# Substitutions in a minibinder against a Sphingobacterium protein

The binder covered a long, mostly helical surface of a putative mobilization protein from Sphingobacterium, where leucines, isoleucines and a methionine lay among polar and charged residues.

Target sequence: MTDPINIRGRPAKDYPKRLRVVTIKLTESELEELNLMKTQSGMNRMQLIRKKIFASGEVTMVNVKEVLGELSRQGAELGRIGNNLNQLARHANVLAKQGKLHPHVAEELKKMLEEHAAIQKQLDITWRHLLRAIKK

The 70-residue binder laid two helices along this surface.

Starting sequence: MEREALRRLVEAEREGNRRMKENFERIKEIVEKVIETADPEDREFYEEMLELIKESIERMEEREEFLSRV

Folding the sequences together gives this model.
Amino acid sequence: MTDPINIRGRPAKDYPKRLRVVTIKLTESELEELNLMKTQSGMNRMQLIRKKIFASGEVTMVNVKEVLGELSRQGAELGRIGNNLNQLARHANVLAKQGKLHPHVAEELKKMLEEHAAIQKQLDITWRHLLRAIKK
Amino acid sequence: MEREALRRLVEAEREGNRRMKENFERIKEIVEKVIETADPEDREFYEEMLELIKESIERMEEREEFLSRV
Repeated sequence: MTDPINIRGRPAKDYPKRLRVVTIKLTESELEELNLMKTQSGMNRMQLIRKKIFASGEVTMVNVKEVLGELSRQGAELGRIGNNLNQLARHANVLAKQGKLHPHVAEELKKMLEEHAAIQKQLDITWRHLLRAIKK
Repeated sequence: MEREALRRLVEAEREGNRRMKENFERIKEIVEKVIETADPEDREFYEEMLELIKESIERMEEREEFLSRV
């Protein structure tokens, strides 16, 4: 597609000048995607298109920052859960030593605490790695 | 790129969240059985832990819902 000039109703003269028109045809699903991006960003379609083409990163940064903020909030909430698991494992171990709980039950709870900690450690490593890549 | 790194982060978070939820569901079942046979003096602690475990599972379900929309 080359440079179709829209002569009907010249755009208001501006600073800087926007002198050329490009026309594209979209499938219905492509139009729906564009409208979703518009709704999520709060920009009109022309602003969104220009930002995606010429100011790469700005629209993405807004969405990324919102996602990272929410993930961080949720991560802090989940971190407190680990403290509760530790209390549970300690209490079960005391009961097992008193003969009030089968030792196998206390051992299984300890293994689950270790699995939770391993999952959290792996997620933290991945988080820091990818966060550095995002912010570079 | 930045969008690709975000996609990989979200994928990792969903997998980890799923594993944590599965682990907590198993913990929930064990704690429920402990409650059934616990002395009254110990039962209150495990009942409190059960409620915290249930709340944690609910948070993990909310997290999956959030991540599925990203």

All structures and binding changes were computed predictions, not laboratory measurements. Each mutant was made from and compared with the reference, the best design up to that point.

## I30V+R63K

I30V+R63K gave a predicted gain. In helix 1, the smaller Val30 kept target Leu109 and Met112 but released Glu108. In helix 2, Lys63 stayed against target Gln74 without arginine's hydrogen bond. Neither substitution could be credited alone, and both entered the reference.

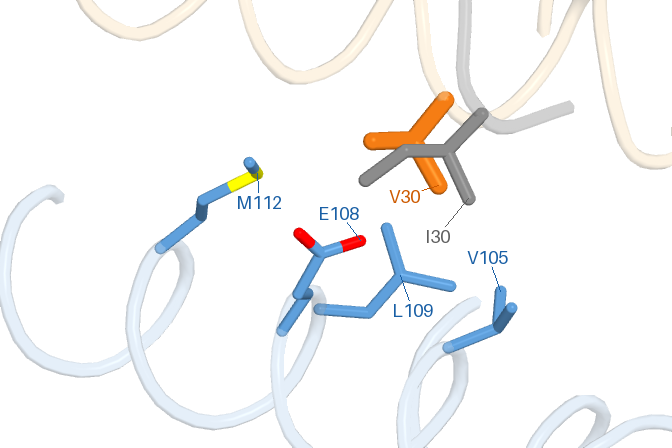
I30V beside target Leu109 and Met112, with the old side chain gray, the new one orange and target residues blue. Here and below, any dashes link polar atoms that lie close in one sampled model; the description keeps to bonds found in a majority of the models.

## R7G+V30L

R7G+V30L ranked lower. Binder position 7 had no steady target contact either way, while Leu30 added target Val105 and Glu108. The larger side chain may have fitted less well, or glycine may have destabilized helix 1.

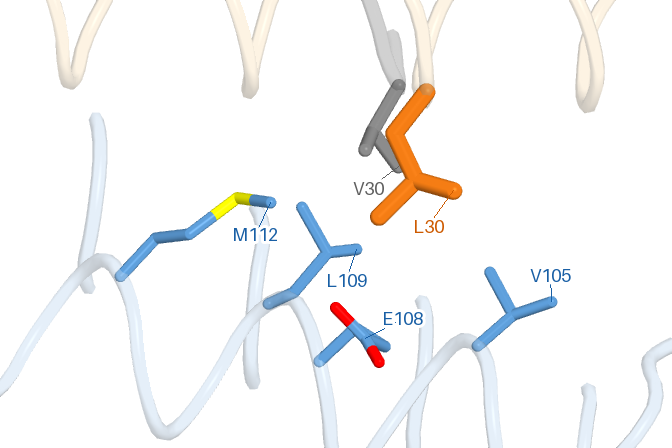
V30L with target Val105, Glu108, Leu109 and Met112.

## F24E+R59M

Predicted binding was unchanged by F24E+R59M, so the reference stood. Glu24 gave up phenylalanine's contacts with target Ile81 and Leu85 but hydrogen-bonded to His116. Met59 traded a salt bridge to target Glu77 for packing that extended to Gln74 and Leu78. These exchanges may have balanced out.

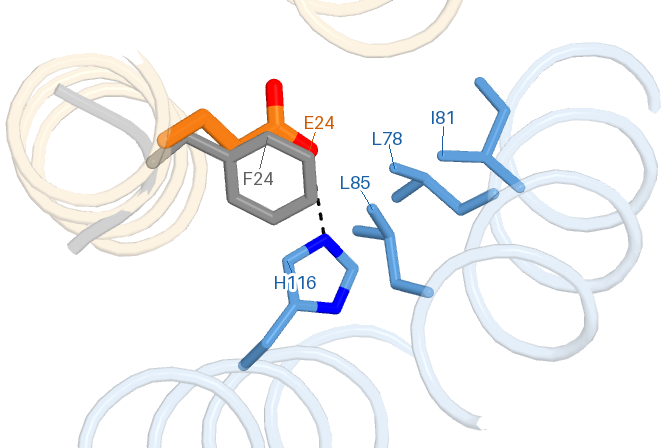
F24E among target Ile81, Leu85 and His116.

## M20L+S56A

M20L+S56A brought a predicted loss. Leu20 kept target His116 and Ile119 but no longer reached Gln120, Ala56 settled against target Ile81, and the binder shifted. Branched leucine may have suited the site less well than flexible methionine, although its effect was not isolated.

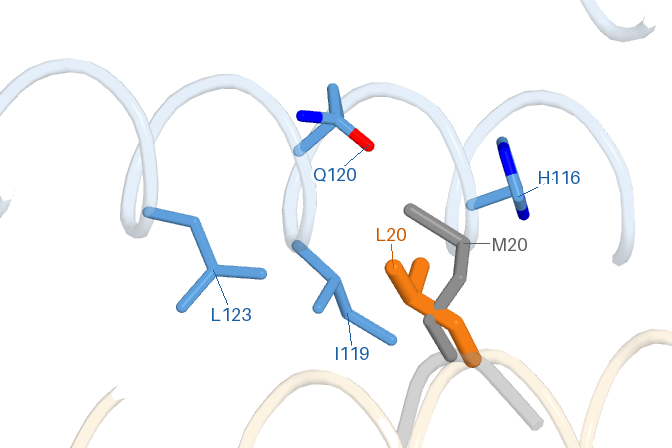
M20L near target His116, Ile119 and Gln120.

## V30Y+L67F

V30Y+L67F ranked far lower. The binder moved, and Tyr30 met target His104 and Glu108 instead of Leu109 and Met112. Phe67 only grazed target Leu71, where leucine had rested. The tyrosine ring was probably too large for valine's site, though either substitution could have contributed.

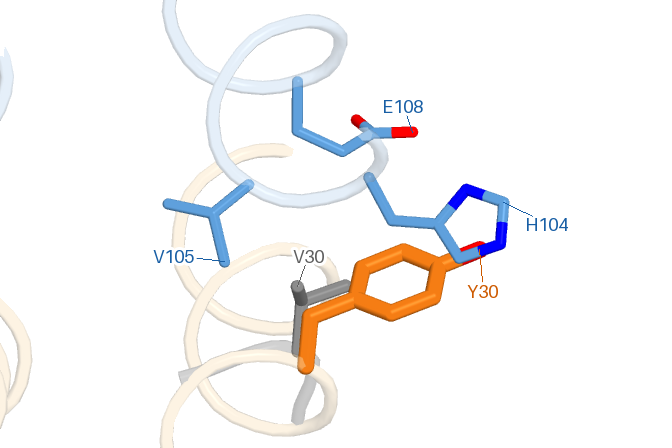
V30Y with target His104, Val105 and Glu108, the old binder superimposed on the new pose.

## E41Q+R59N

E41Q+R59N ranked about level with the reference and was not kept. Both helix 2 positions lost salt bridges: Gln41 scarcely reached target Lys100, while Asn59 held target Glu77 through a hydrogen bond. Neither charge pair appeared essential.

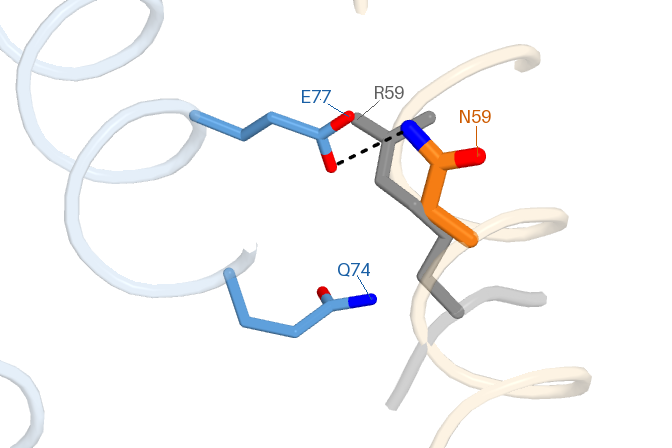
R59N beside target Gln74 and Glu77.

## L9A+E13Y

Predicted binding improved with L9A+E13Y, which became the reference. Ala9 kept target Leu130 but lost His129. One helical turn away, Tyr13 retained glutamate's contacts with target Leu71 and Leu123 and added Gln74 and Thr126. A ring plausibly suited these leucines better than a charge did, and alanine may have made room. Elsewhere, binder Asn17 gained a hydrogen bond to target Gln74, and binder Lys63 a salt bridge to target Glu70.

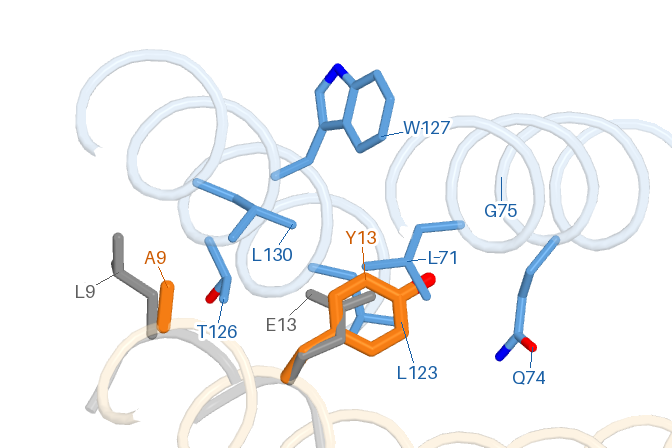
L9A+E13Y with target Leu71, Gln74, Leu123, Thr126 and Leu130.

## D39W+Y46Q

D39W+Y46Q was expected to hurt binding. In the binder's loop, Trp39 replaced a salt bridge to target Lys100 with simple packing. Gln46 still hydrogen-bonded to target His91, but lost tyrosine's contacts with Leu88 and Leu95 and its bond to the Ala92 backbone. Either loss could explain the result.

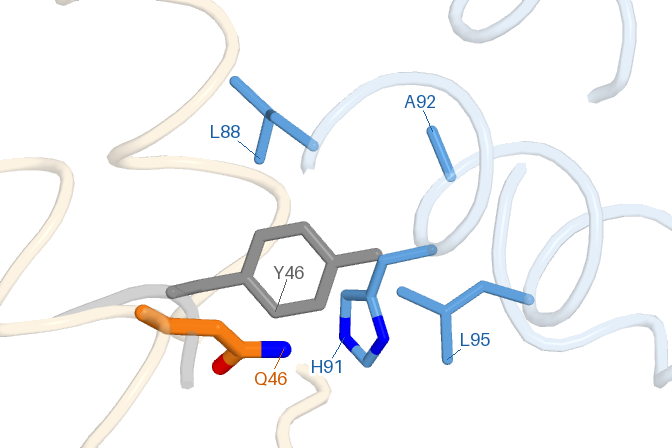
Y46Q among target Leu88, His91, Ala92 and Leu95.

## R3N+N17S

R3N+N17S left predicted binding unchanged and was set aside. Binder position 3 made no lasting target contact in either form. The shorter Ser17 lost the hydrogen bond to target Gln74, suggesting that this bond mattered little.

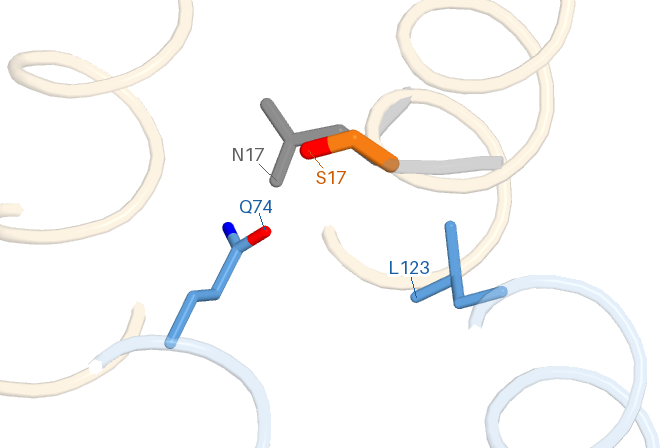
N17S near target Gln74 and Leu123.

## M20G+V30I

A large predicted loss followed M20G+V30I. Binder Met20 had touched target Leu78, His116, Ile119 and Gln120, whereas glycine merely brushed Ile119. Ile30 restored the starting residue and its contact with target Glu108. Glycine, which removes packing and favors helices poorly, was the likelier main cause.

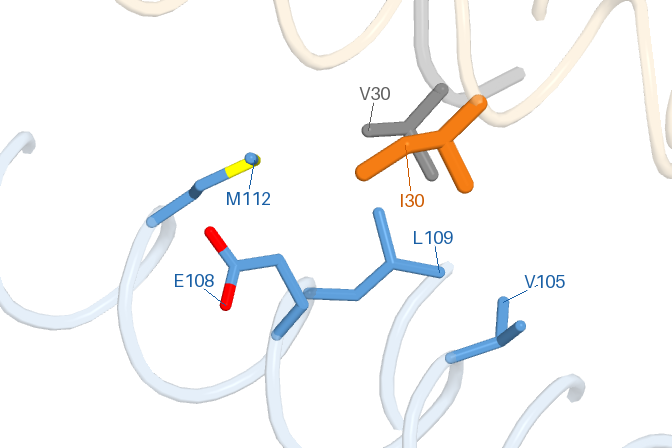
V30I beside target Glu108, Leu109 and Met112.

## E2Q+K63R

E2Q+K63R made no appreciable predicted difference, and the reference stayed. Gln2, like glutamate, had no steady target partner. Arg63 formed salt bridges with target Glu77 as well as Glu70, but approached target Arg73, whose like charge may have offset the attraction.

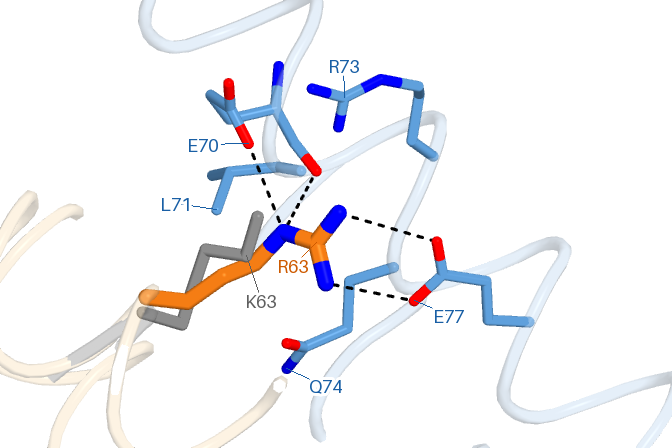
K63R with target Glu70, Arg73, Gln74 and Glu77.

## E2L+M49Y

Predicted binding was greatly reduced by E2L+M49Y. Leu2 picked up target Ile134, and Tyr49 touched target Asn84 and Leu88 just as methionine had. Binder Glu41 lost target Lys100, and binder Phe45 lost target Gln87. The ring may have disturbed helix 2 packing, but these contacts did not explain so large a drop.

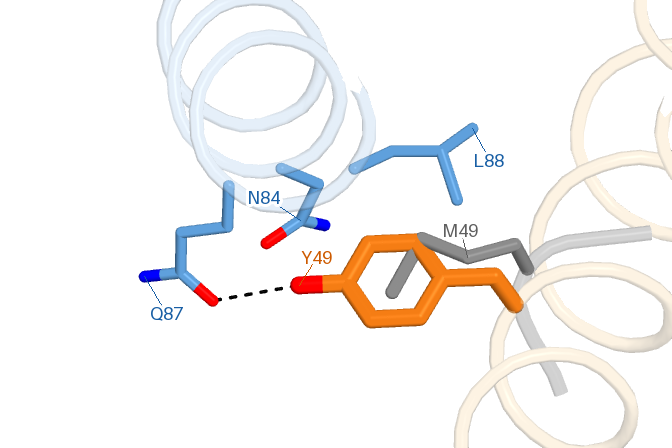
M49Y against target Asn84, Gln87 and Leu88.

## M20Q+V34I

The M20Q+V34I mutant ranked lower. Gln20 hydrogen-bonded to target His116 and Gln120 but lost Leu78, while Ile34 reached target Val105 in addition to Leu101. Burying an amide means stripping away its water, a cost the new bonds may not have repaid.

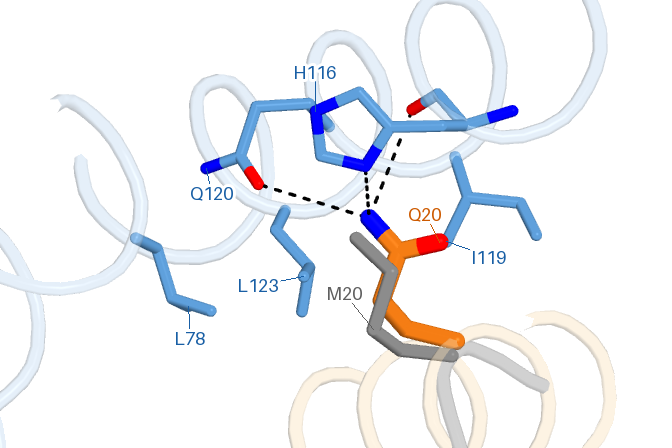
M20Q among target Leu78, His116, Ile119 and Gln120.

## V30Y+M49W

V30Y+M49W produced a large predicted loss. The binder could not be placed reliably, so its new contacts were unknown. Big rings may have overfilled the sites at target Leu109 and Met112 and at Asn84 and Leu88, consistent with the earlier aromatic mutants at these positions.

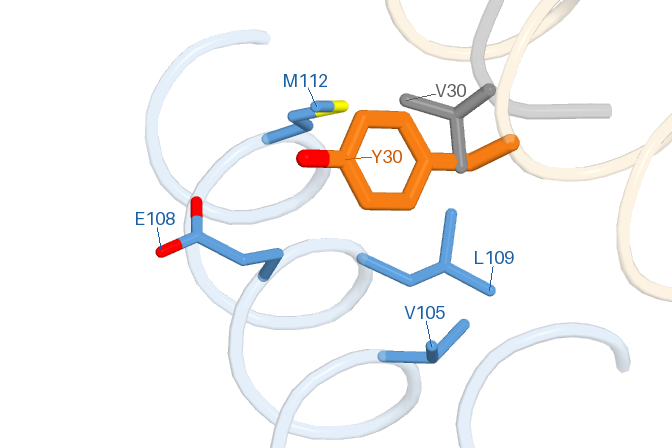
V30Y with target Val105, Glu108, Leu109 and Met112.

## A5E+F24H

A5E+F24H was expected to help binding and became the reference. Glu5 reached target Ala133, where alanine had made no steady contact. His24 kept target Ile81 and hydrogen-bonded to His116; it released target Leu85, which binder Ile53 now touched. Histidine seemed to combine some of phenylalanine's packing with the bond seen for glutamate, although Glu5 may have shared the credit.

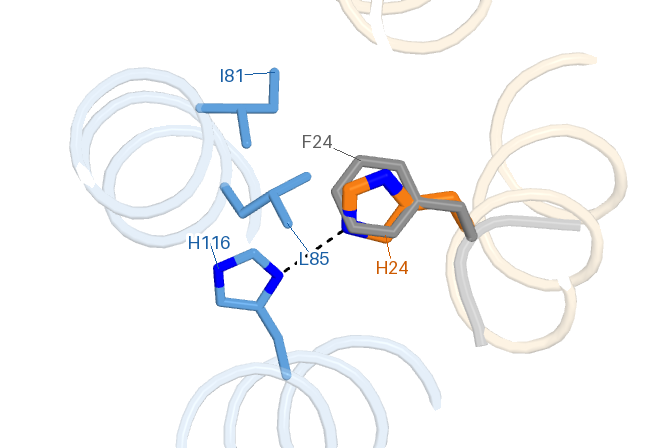
F24H beside target Ile81, Leu85 and His116.

## N23Q+R59K

N23Q+R59K reduced predicted binding. Gln23 kept the hydrogen bond to the target Met112 backbone and added one to Glu115, while Lys59 lost the salt bridge to target Glu77. Because earlier mutants had tolerated losing that bridge, the longer Gln23 was the stronger suspect, perhaps displacing nearby binder Met20, which lost target Leu78.

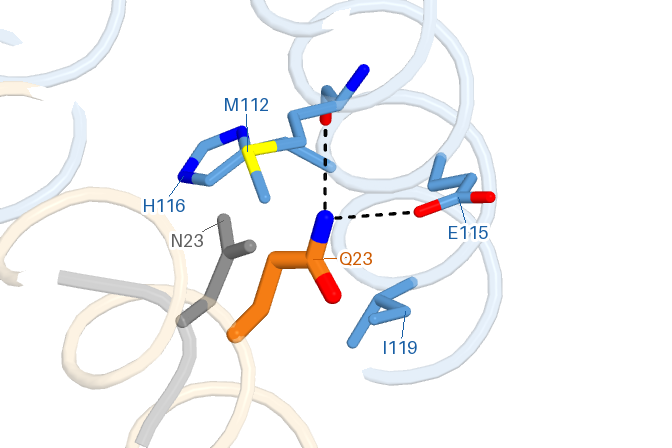
N23Q with target Met112, Glu115, His116 and Ile119.

## A12S+F66Y

A12S+F66Y was predicted to be neutral and was not adopted. Ser12, like alanine, only skimmed target Thr126. Tyr66 kept target Val67 and Glu70 while losing the target's Glu66. Neither added hydroxyl found a hydrogen-bonding partner on the target.

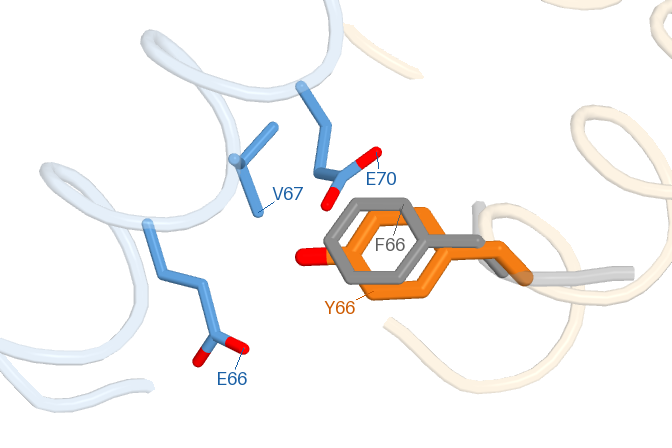
F66Y near target Glu66, Val67 and Glu70.

## G16L+V34I

With G16L+V34I, predicted binding was unchanged and the reference remained. Leu16 lay against target Ile119, Gln122 and Leu123, a patch that glycine had hardly reached, and Ile34 again added target Val105. Extra contact alone was evidently not enough. The tolerance of Ile34 here also pointed to Gln20 as the cause of the earlier M20Q+V34I loss.

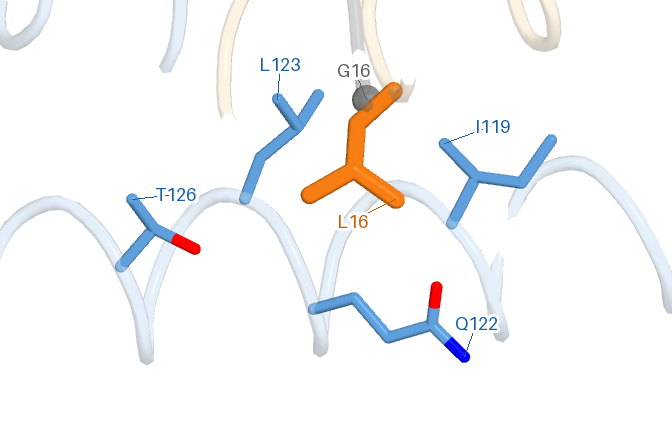
G16L beside target Ile119, Gln122 and Leu123.

## The final design

The best design carried A5E+L9A+E13Y+F24H+I30V+R63K. It ranked far higher than the start, and its interface was predicted with confidence.

Final sequence: MEREELRRAVEAYREGNRRMKENHERIKEVVEKVIETADPEDREFYEEMLELIKESIERMEEKEEFLSRV

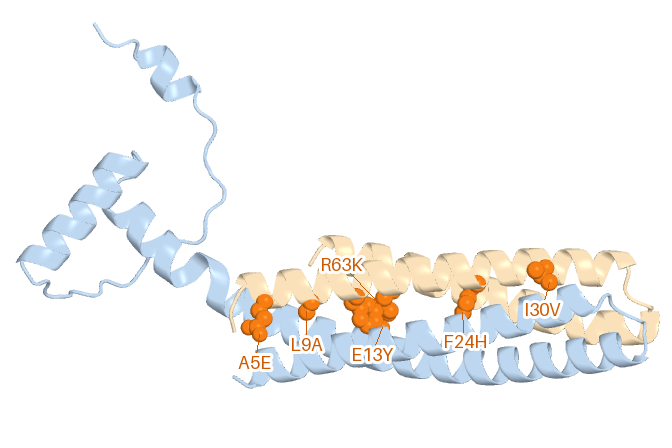
The final complex, with the target pale blue, the binder pale orange and side chains that differ from the start as orange spheres.

## What this target wants from a binder

Along binder helix 1, the predictions favored side chains matched in size to the target's hydrophobic patches: Tyr13, paired with a small Ala9, against target Leu71 and Leu123; a long, nonpolar Met20 reaching target Leu78 and Ile119; and a compact Val30 against target Leu109 and Met112. Between these, they favored binder Asn23 bonding to the target Met112 backbone, and binder His24, introduced with Glu5, bonding to target His116.

Along helix 2, they favored keeping the aromatic Tyr46 and flexible Met49 around target Leu88, with the loop's acidic Asp39 near target Lys100. Binder positions 17, 41, 59, 63 and 66 appeared more tolerant.

The predictions argued against aromatic rings at binder positions 30 and 49, against glycine, leucine or glutamine at 20, and against glutamine at 23 or 46. Since every mutant carried two substitutions, these single-position preferences remain inferences.